# Substitutions in a minibinder against a carboxymuconolactone decarboxylase family protein

Target, from Cyclobacteriaceae: MMKTRITFQEINPILYESLAKMDQYAKSVLDPRLCELIKFRVSQINSCAYCLDMHHKEAISLGEEELRLHTLPAWRECSHYSNSERAALEFAEAITEPSKYGLSDDTYLELAKYFDKEMIMALTVVVLHINSWNRINHVSRPLPGKYKVGQFNNK

Starting binder, 86 residues: QDVPERFRSAKNPLERVAYRVLFNLEDSPTDNPKYFKELFKNALLLLKLKKASKKDIKRFRKLVKKALKASSSAEARRLVRKALKQ

Here is the predicted structure of the unmutated complex.
Amino acid sequence: MMKTRITFQEINPILYESLAKMDQYAKSVLDPRLCELIKFRVSQINSCAYCLDMHHKEAISLGEEELRLHTLPAWRECSHYSNSERAALEFAEAITEPSKYGLSDDTYLELAKYFDKEMIMALTVVVLHINSWNRINHVSRPLPGKYKVGQFNNK
Amino acid sequence: QDVPERFRSAKNPLERVAYRVLFNLEDSPTDNPKYFKELFKNALLLLKLKKASKKDIKRFRKLVKKALKASSSAEARRLVRKALKQ
């Protein structure tokens, strides 16, 4: 039987307020639809069920398509992601698991074709932010299924 | 020209933020009103973080009000381009 270990109410607010500021900055620089796509992909890699529930619903609310989320684990085999999205996905996967592949110069140079340095650091913040929540949620084990869009009211 | 080149030609924080909004609208062609709300509200935050003048922030708020009423991505892009000419 799966049970929540630590509730959101039991987590000191400074933790989630600090992470929320990082996210607010990154979304001020980047397309919020791209941010949700990256967050969903990273949450797949890290197997975070709560974040998959949340970021699926957030992406759909911004006009994302179900098929694009469904096929995201196989994005390299799909033609329905733009070149900028593909560059951002390659980057996000690389820095999520840096001990596996590192971040190659080719990956960085491809990213730089579509994103200036400020956007690249904002992408880095998006990836760091979602990785942090994926790991926190593995510890605290919030249950998926009942997330409501805008639930945290940070926007 | 690509979008990074336009960013380098921006004369002030208002132009830089406006070019970024335009790039995002071009890259994410959707007519979703929640997307417009999110995009333009986030852009206003960025303009404040870049310490734009009160005059420029007020001008950008007027753009946001118009853009939130846009019925299409093409209309939103047109409004941003018009504001950049002023």

The site centres on target K27 to R33, flanked by target S61 and L62, S84, and a stretch from K113 to M119 that includes the acidic D116 and E118. All structures and outcomes here come from prediction, with no affinity measured. Each step modifies the current lead, initially the starting binder. Residues belong to the binder unless marked as the target's.

## The second and third helices

Step 1 combines F7Y, K34L, Y35F and E38Q. F7 rests on target D116 and M119, K34 on target S61, and E38 on target P32 and L62, while Y35 hydrogen-bonds to target D31. The variant ranks far worse. Y7 loses its contacts, L34 only grazes the target, and Q38 keeps just target P32. F35 stays in place but lacks the bonding hydroxyl, one of several possible costs.

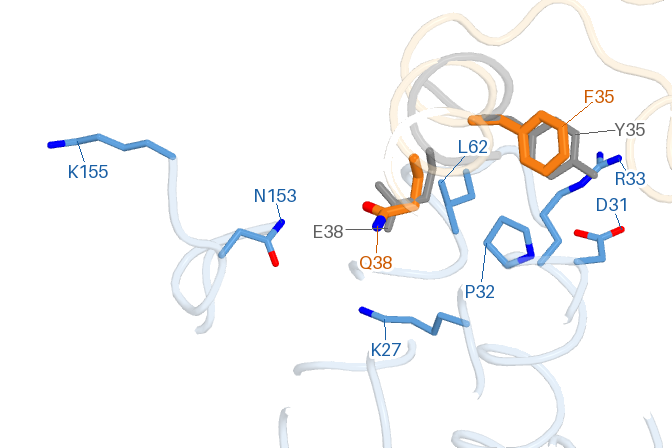
Y35F and E38Q near target D31, P32, R33 and L62, with old side chains gray, new ones orange and target residues blue. Throughout, dashed lines are the polar contacts of just the one model drawn; the text follows the consensus of the predictions, so the two can differ.

Step 2 makes P4V, R20K, L39I and L46A. P4 and L39 brush target K113 and P32, respectively. R20 forms salt bridges with target D116 and E118, and L46 covers target S28 and V29. The set is predicted to impair binding. K20 bonds to the backbone of target S28 and V29 as R16 takes over the salt bridges. A46 no longer reaches target V29, and F7 and F23 lose contacts, so thinner packing may be responsible.

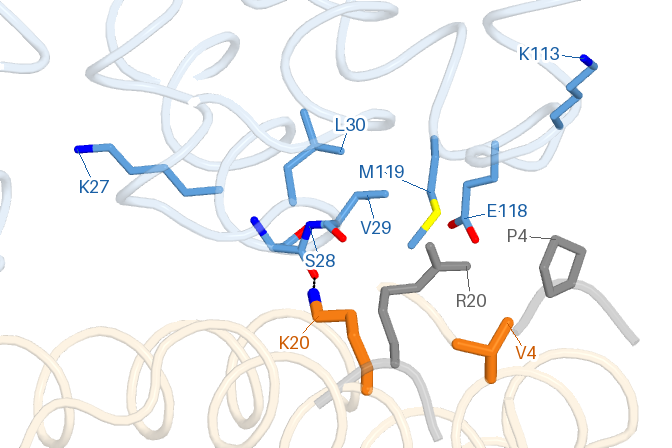
R20K and P4V with target S28, V29, K113 and E118.

Step 3 brings N24S, K34L, L46Y and V64A. N24 lies against target D31, K34 against target S61, and L46 against target S28 and V29; V64 has no stable contact. This design outperforms the start in silico and becomes the current lead with all four substitutions. S24 hydrogen-bonds to target D31, while Y46 keeps leucine's contacts and adds a hydrogen bond to target E118. Either could help, but neither is isolated.

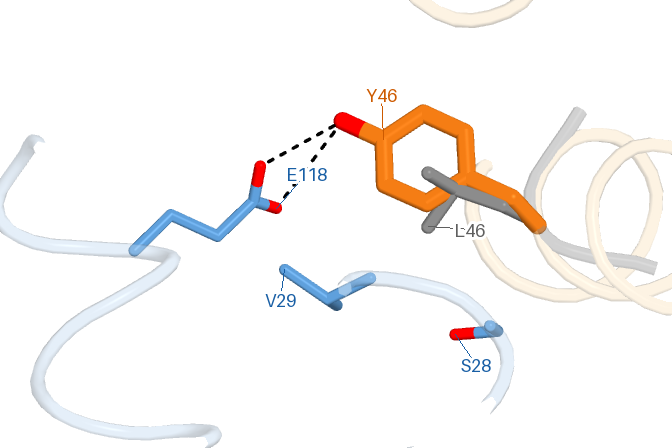
L46Y beside target S28, V29 and E118.

Step 4 tests D2Y, R16K, R20L and N42D. D2 skims target A112 and K113, and R16 pairs with target D116 and E118. R20 and N42 bond to the backbone of target S28 and K27, respectively. By the model, the variant is far less likely to bind. It cannot be placed reliably, so contacts offer no explanation.

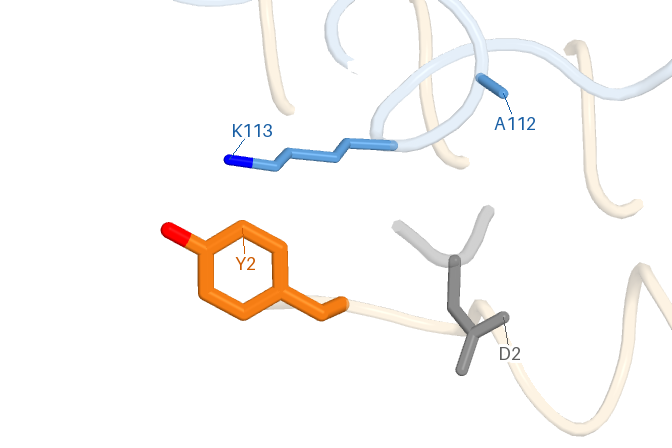
D2Y, overlaid on the current lead's pose, near target A112 and K113.

Step 5 introduces D2V, R16H, E38D and Y46Q. D2 is peripheral, R16 bridges to the target's acidic pair, E38 bridges to target K27, and Y46 spans target S28, V29 and E118. The result ranks worse. H16 and the shorter D38 lose their salt bridges. Q46 still hydrogen-bonds to target E118, suggesting that this bond cannot offset the lost charge pairs or ring.

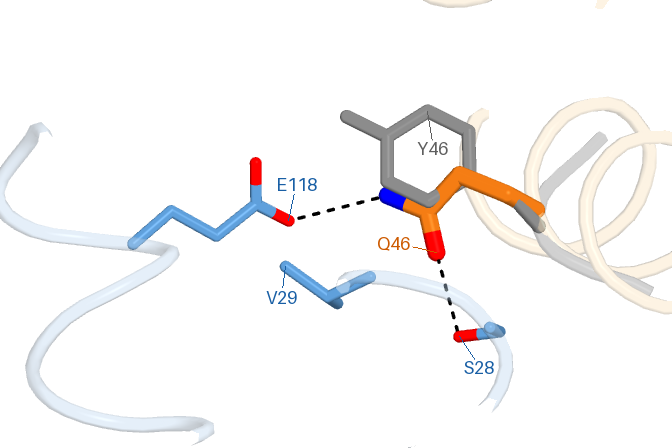
Y46Q with target S28, V29 and E118.

## The first helix and the target's K27–R33 stretch

Step 6 pairs R8Y with N42H. R8 has no lasting contact, and N42 bonds to the backbone of target K27. The pair underperforms in silico. Y8 reaches target D116, but H42 touches target K27 without the hydrogen bond, a plausible cost.

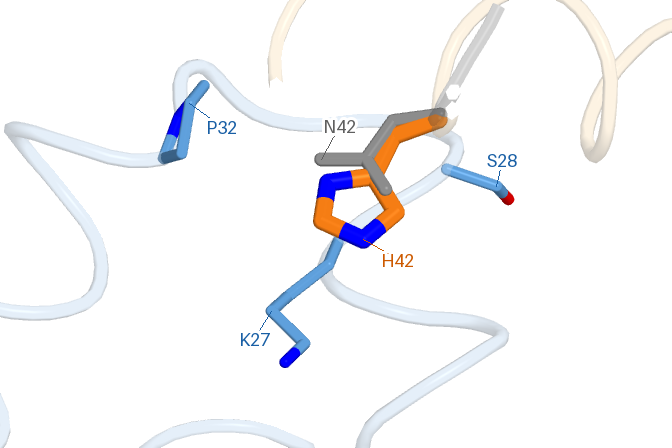
N42H near target K27, S28 and P32.

Step 7 makes Q1W, at a terminus clear of the target, and N42Y, again replacing the bond to target K27. The ranking is essentially unchanged, and the current lead stays. W1 grazes target S84. Y42 lies against target Q24 and K27 and hydrogen-bonds to the latter, so it may stand in for asparagine.

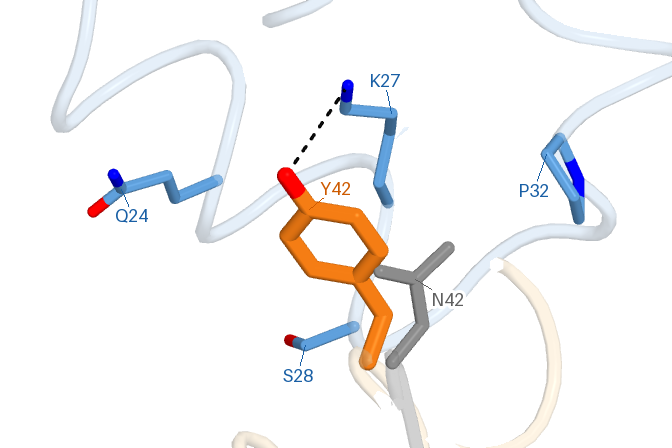
N42Y with target Q24, K27, S28 and P32.

Step 8 combines R20Y and E38Q. R20 contacts target S28 and V29, and E38 pairs with target K27. Together they are predicted to impair binding severely. Y20 bonds to the backbone of target L30 instead, Q38 forms no salt bridge, and S24 loses its bond to target D31. Both substitutions remove a charge, and either loss could matter.

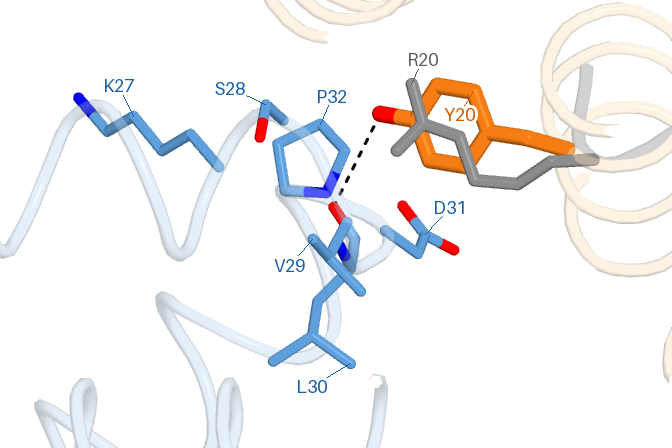
R20Y with target S28, V29, L30 and D31.

Step 9 tests R20E and Y35L. R20 bonds to the backbone of target S28; Y35 bonds to target D31 and touches target P32, R33 and L62. The variant ranks far worse. E20 only skims target M119, perhaps repelled by the target's acidic pair, and L35 retains just target R33 and L62.

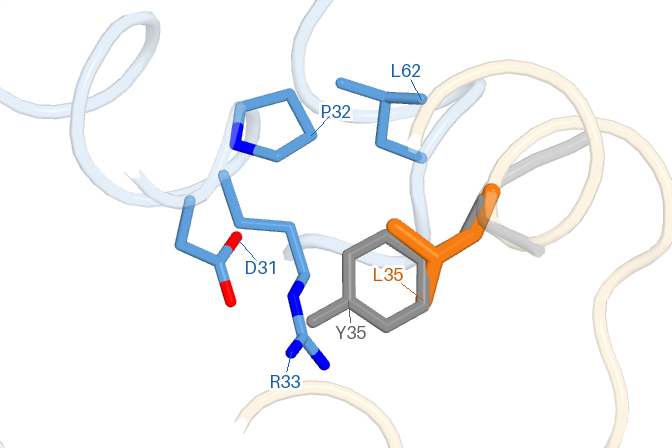
Y35L among target D31, P32, R33 and L62.

Step 10 repeats Y35L, removing the same tyrosine from target D31, alongside R16Y, which replaces a partner of target D116 and E118. The model finds this design less likely to bind. Y16 keeps a hydrogen bond to target D116, and L35 again misses target D31 and P32. The milder decline suggests that R20E added to the previous loss.

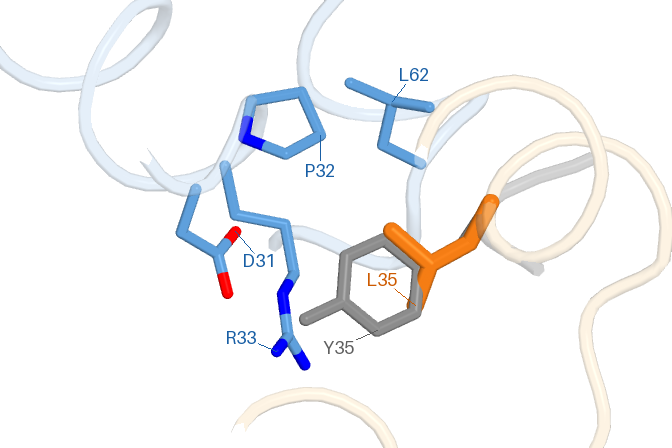
Y35L beside target D31, P32, R33 and L62.

Step 11 makes D2W, L34T, L39R and Y46F. The first three positions touch the target only lightly, whereas Y46 covers target S28 and V29 and bonds to target E118. The variant performs about equally in silico and is not kept. R39 reaches target D31 and P32. F46 preserves the packing without the hydrogen bond, hinting that a large hydrophobic ring matters more than the hydroxyl.

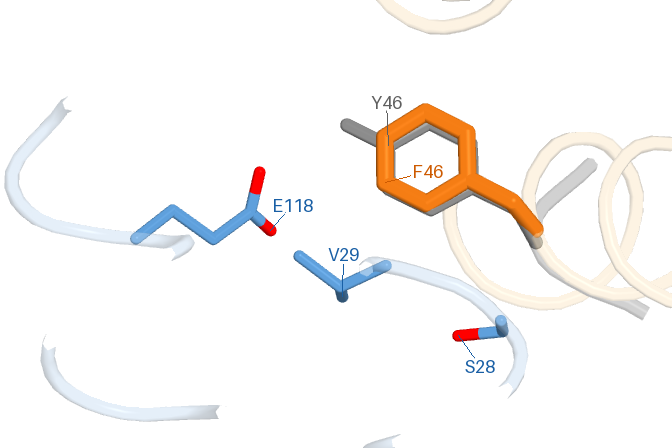
Y46F against target S28, V29 and E118.

## Around target V29 and M119

Step 12 brings F7N, R20V, Y35D and N42Q. F7 rests on target M119, and the other three hydrogen-bond to target S28, D31 and K27, respectively. This design ranks far worse. The model settles on no dependable arrangement, so the cause cannot be traced.

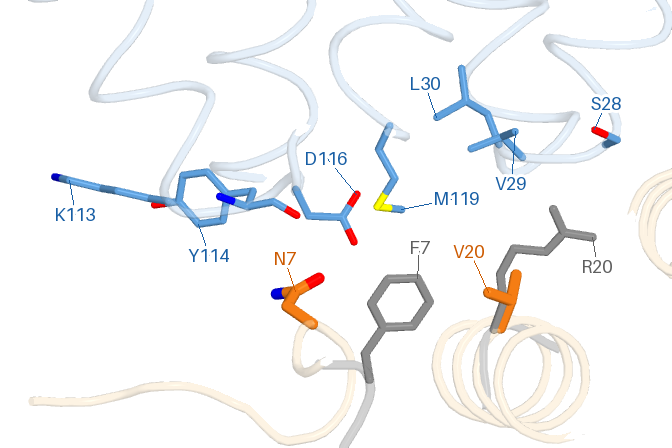
R20V and F7N, overlaid on the current lead's pose, near target V29, D116 and M119.

Step 13 pairs R20W and Y46H, replacing two residues that touch target S28 and V29. The pair underperforms by a wide margin in silico. W20 spreads over target V29, L30 and D31 without hydrogen bonding, and the smaller, more polar H46 keeps only target S28. Bulk seems a poor replacement for arginine, though H46 may share the cost.

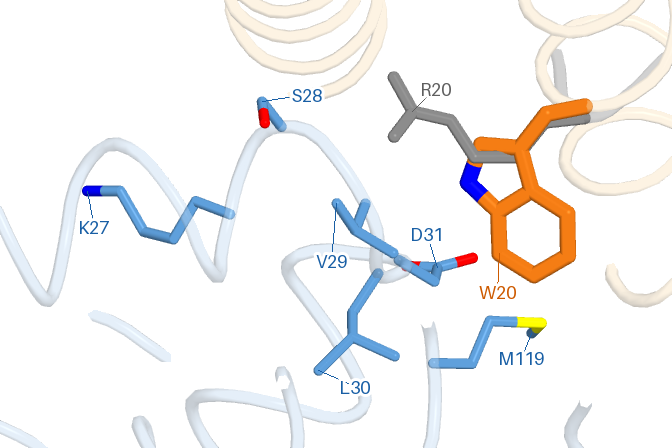
R20W with target V29, L30 and D31.

Step 14 tests R20L and N32T. R20 and N32 bond to the backbone of target S28 and S61, respectively. By the model, binding becomes far less likely. L20 makes only glancing contacts, and T32 stays against target L62 without its hydrogen bond. Losing both polar anchors is a likely cause.

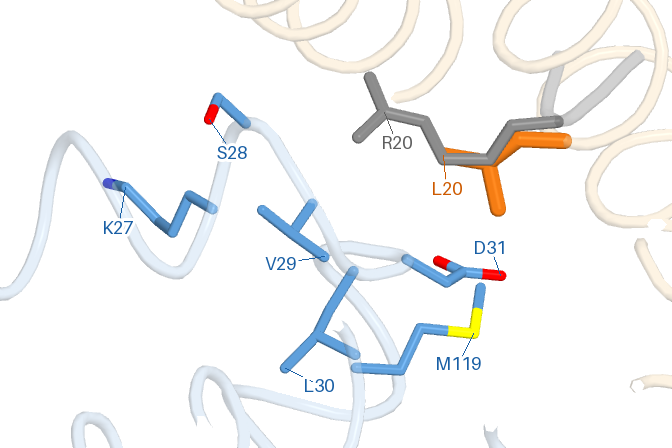
R20L near target S28, V29, D31 and M119.

## The ends of the interface

Step 15 makes F7M and R8M. F7 lies on target M119, while R8 has no persistent partner. The pair is predicted to improve binding and enters the current lead. M7 keeps target M119, and M8 settles against target Y114, F115 and D116, where a flexible, nonpolar chain may fit well. F23 also gains target S84, although R16 loses its bridge to target D116 and S24 its hydrogen bond.

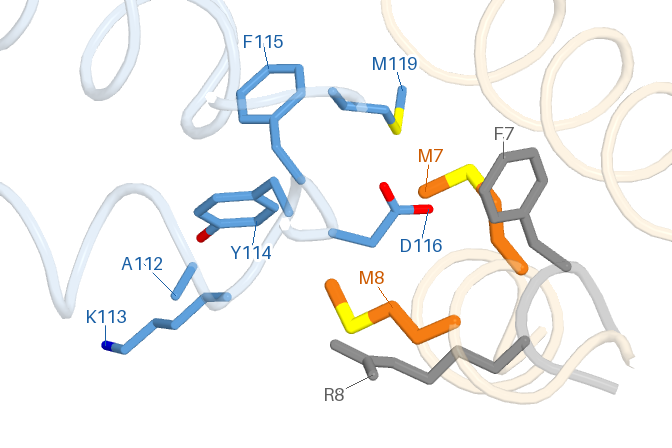
F7M and R8M with target Y114, F115, D116 and M119.

Step 16 combines L45N and A83F. L45 touches target Q24 and S28, and A83 is off the interface. The variant ranks better, and both substitutions are kept. Neither new residue holds a contact with the target. P4 now meets target Y114, but the contacts do not clearly explain the gain.

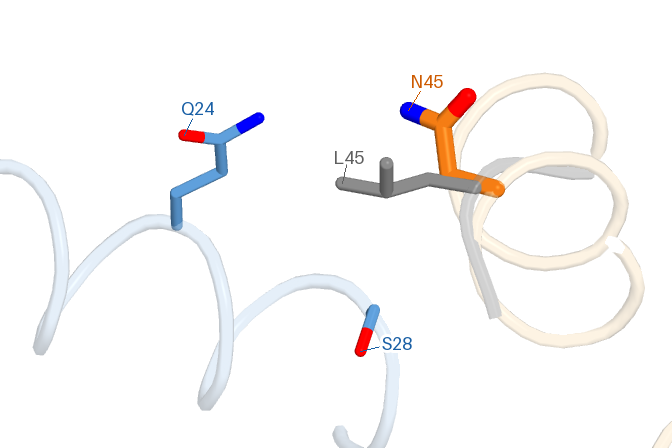
L45N near target Q24 and S28.

## What the target favors

The best design carries F7M, R8M, N24S, K34L, L45N, L46Y, V64A and A83F. It ranks far better than the start and has a confidently predicted interface.

Final binder: QDVPERMMSAKNPLERVAYRVLFSLEDSPTDNPLYFKELFKNALNYLKLKKASKKDIKRFRKLAKKALKASSSAEARRLVRKFLKQ

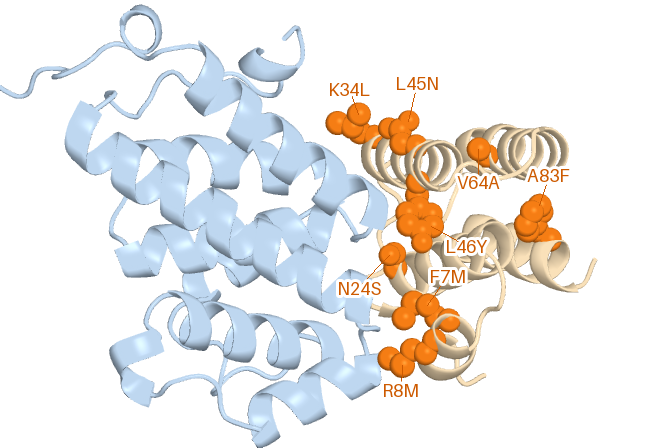
The final complex, with the target pale blue, the binder pale orange and side chains that differ from the start as orange spheres.

The predictions favor arginine at binder position 20, which finishes paired with target D116 and E118, as K50 does with the latter. Every variant replacing R20 ranks worse, though each also carries other substitutions. They also favor tyrosine at 35 to bond with target D31, and a large hydrophobic ring at 46 over target S28 and V29. Methionines at 7 and 8 suit the target's Y114 to M119 surface as a pair.

Around these, the model prefers N32 at the backbone of target S61, and asparagine or tyrosine at 42 to hydrogen-bond with target K27. Keeping R16 and E38 looks prudent, although their salt bridges do not persist. The predictions argue against neutral or acidic residues at 20, removing the hydroxyl or ring at 35, and smaller or more polar side chains at 46.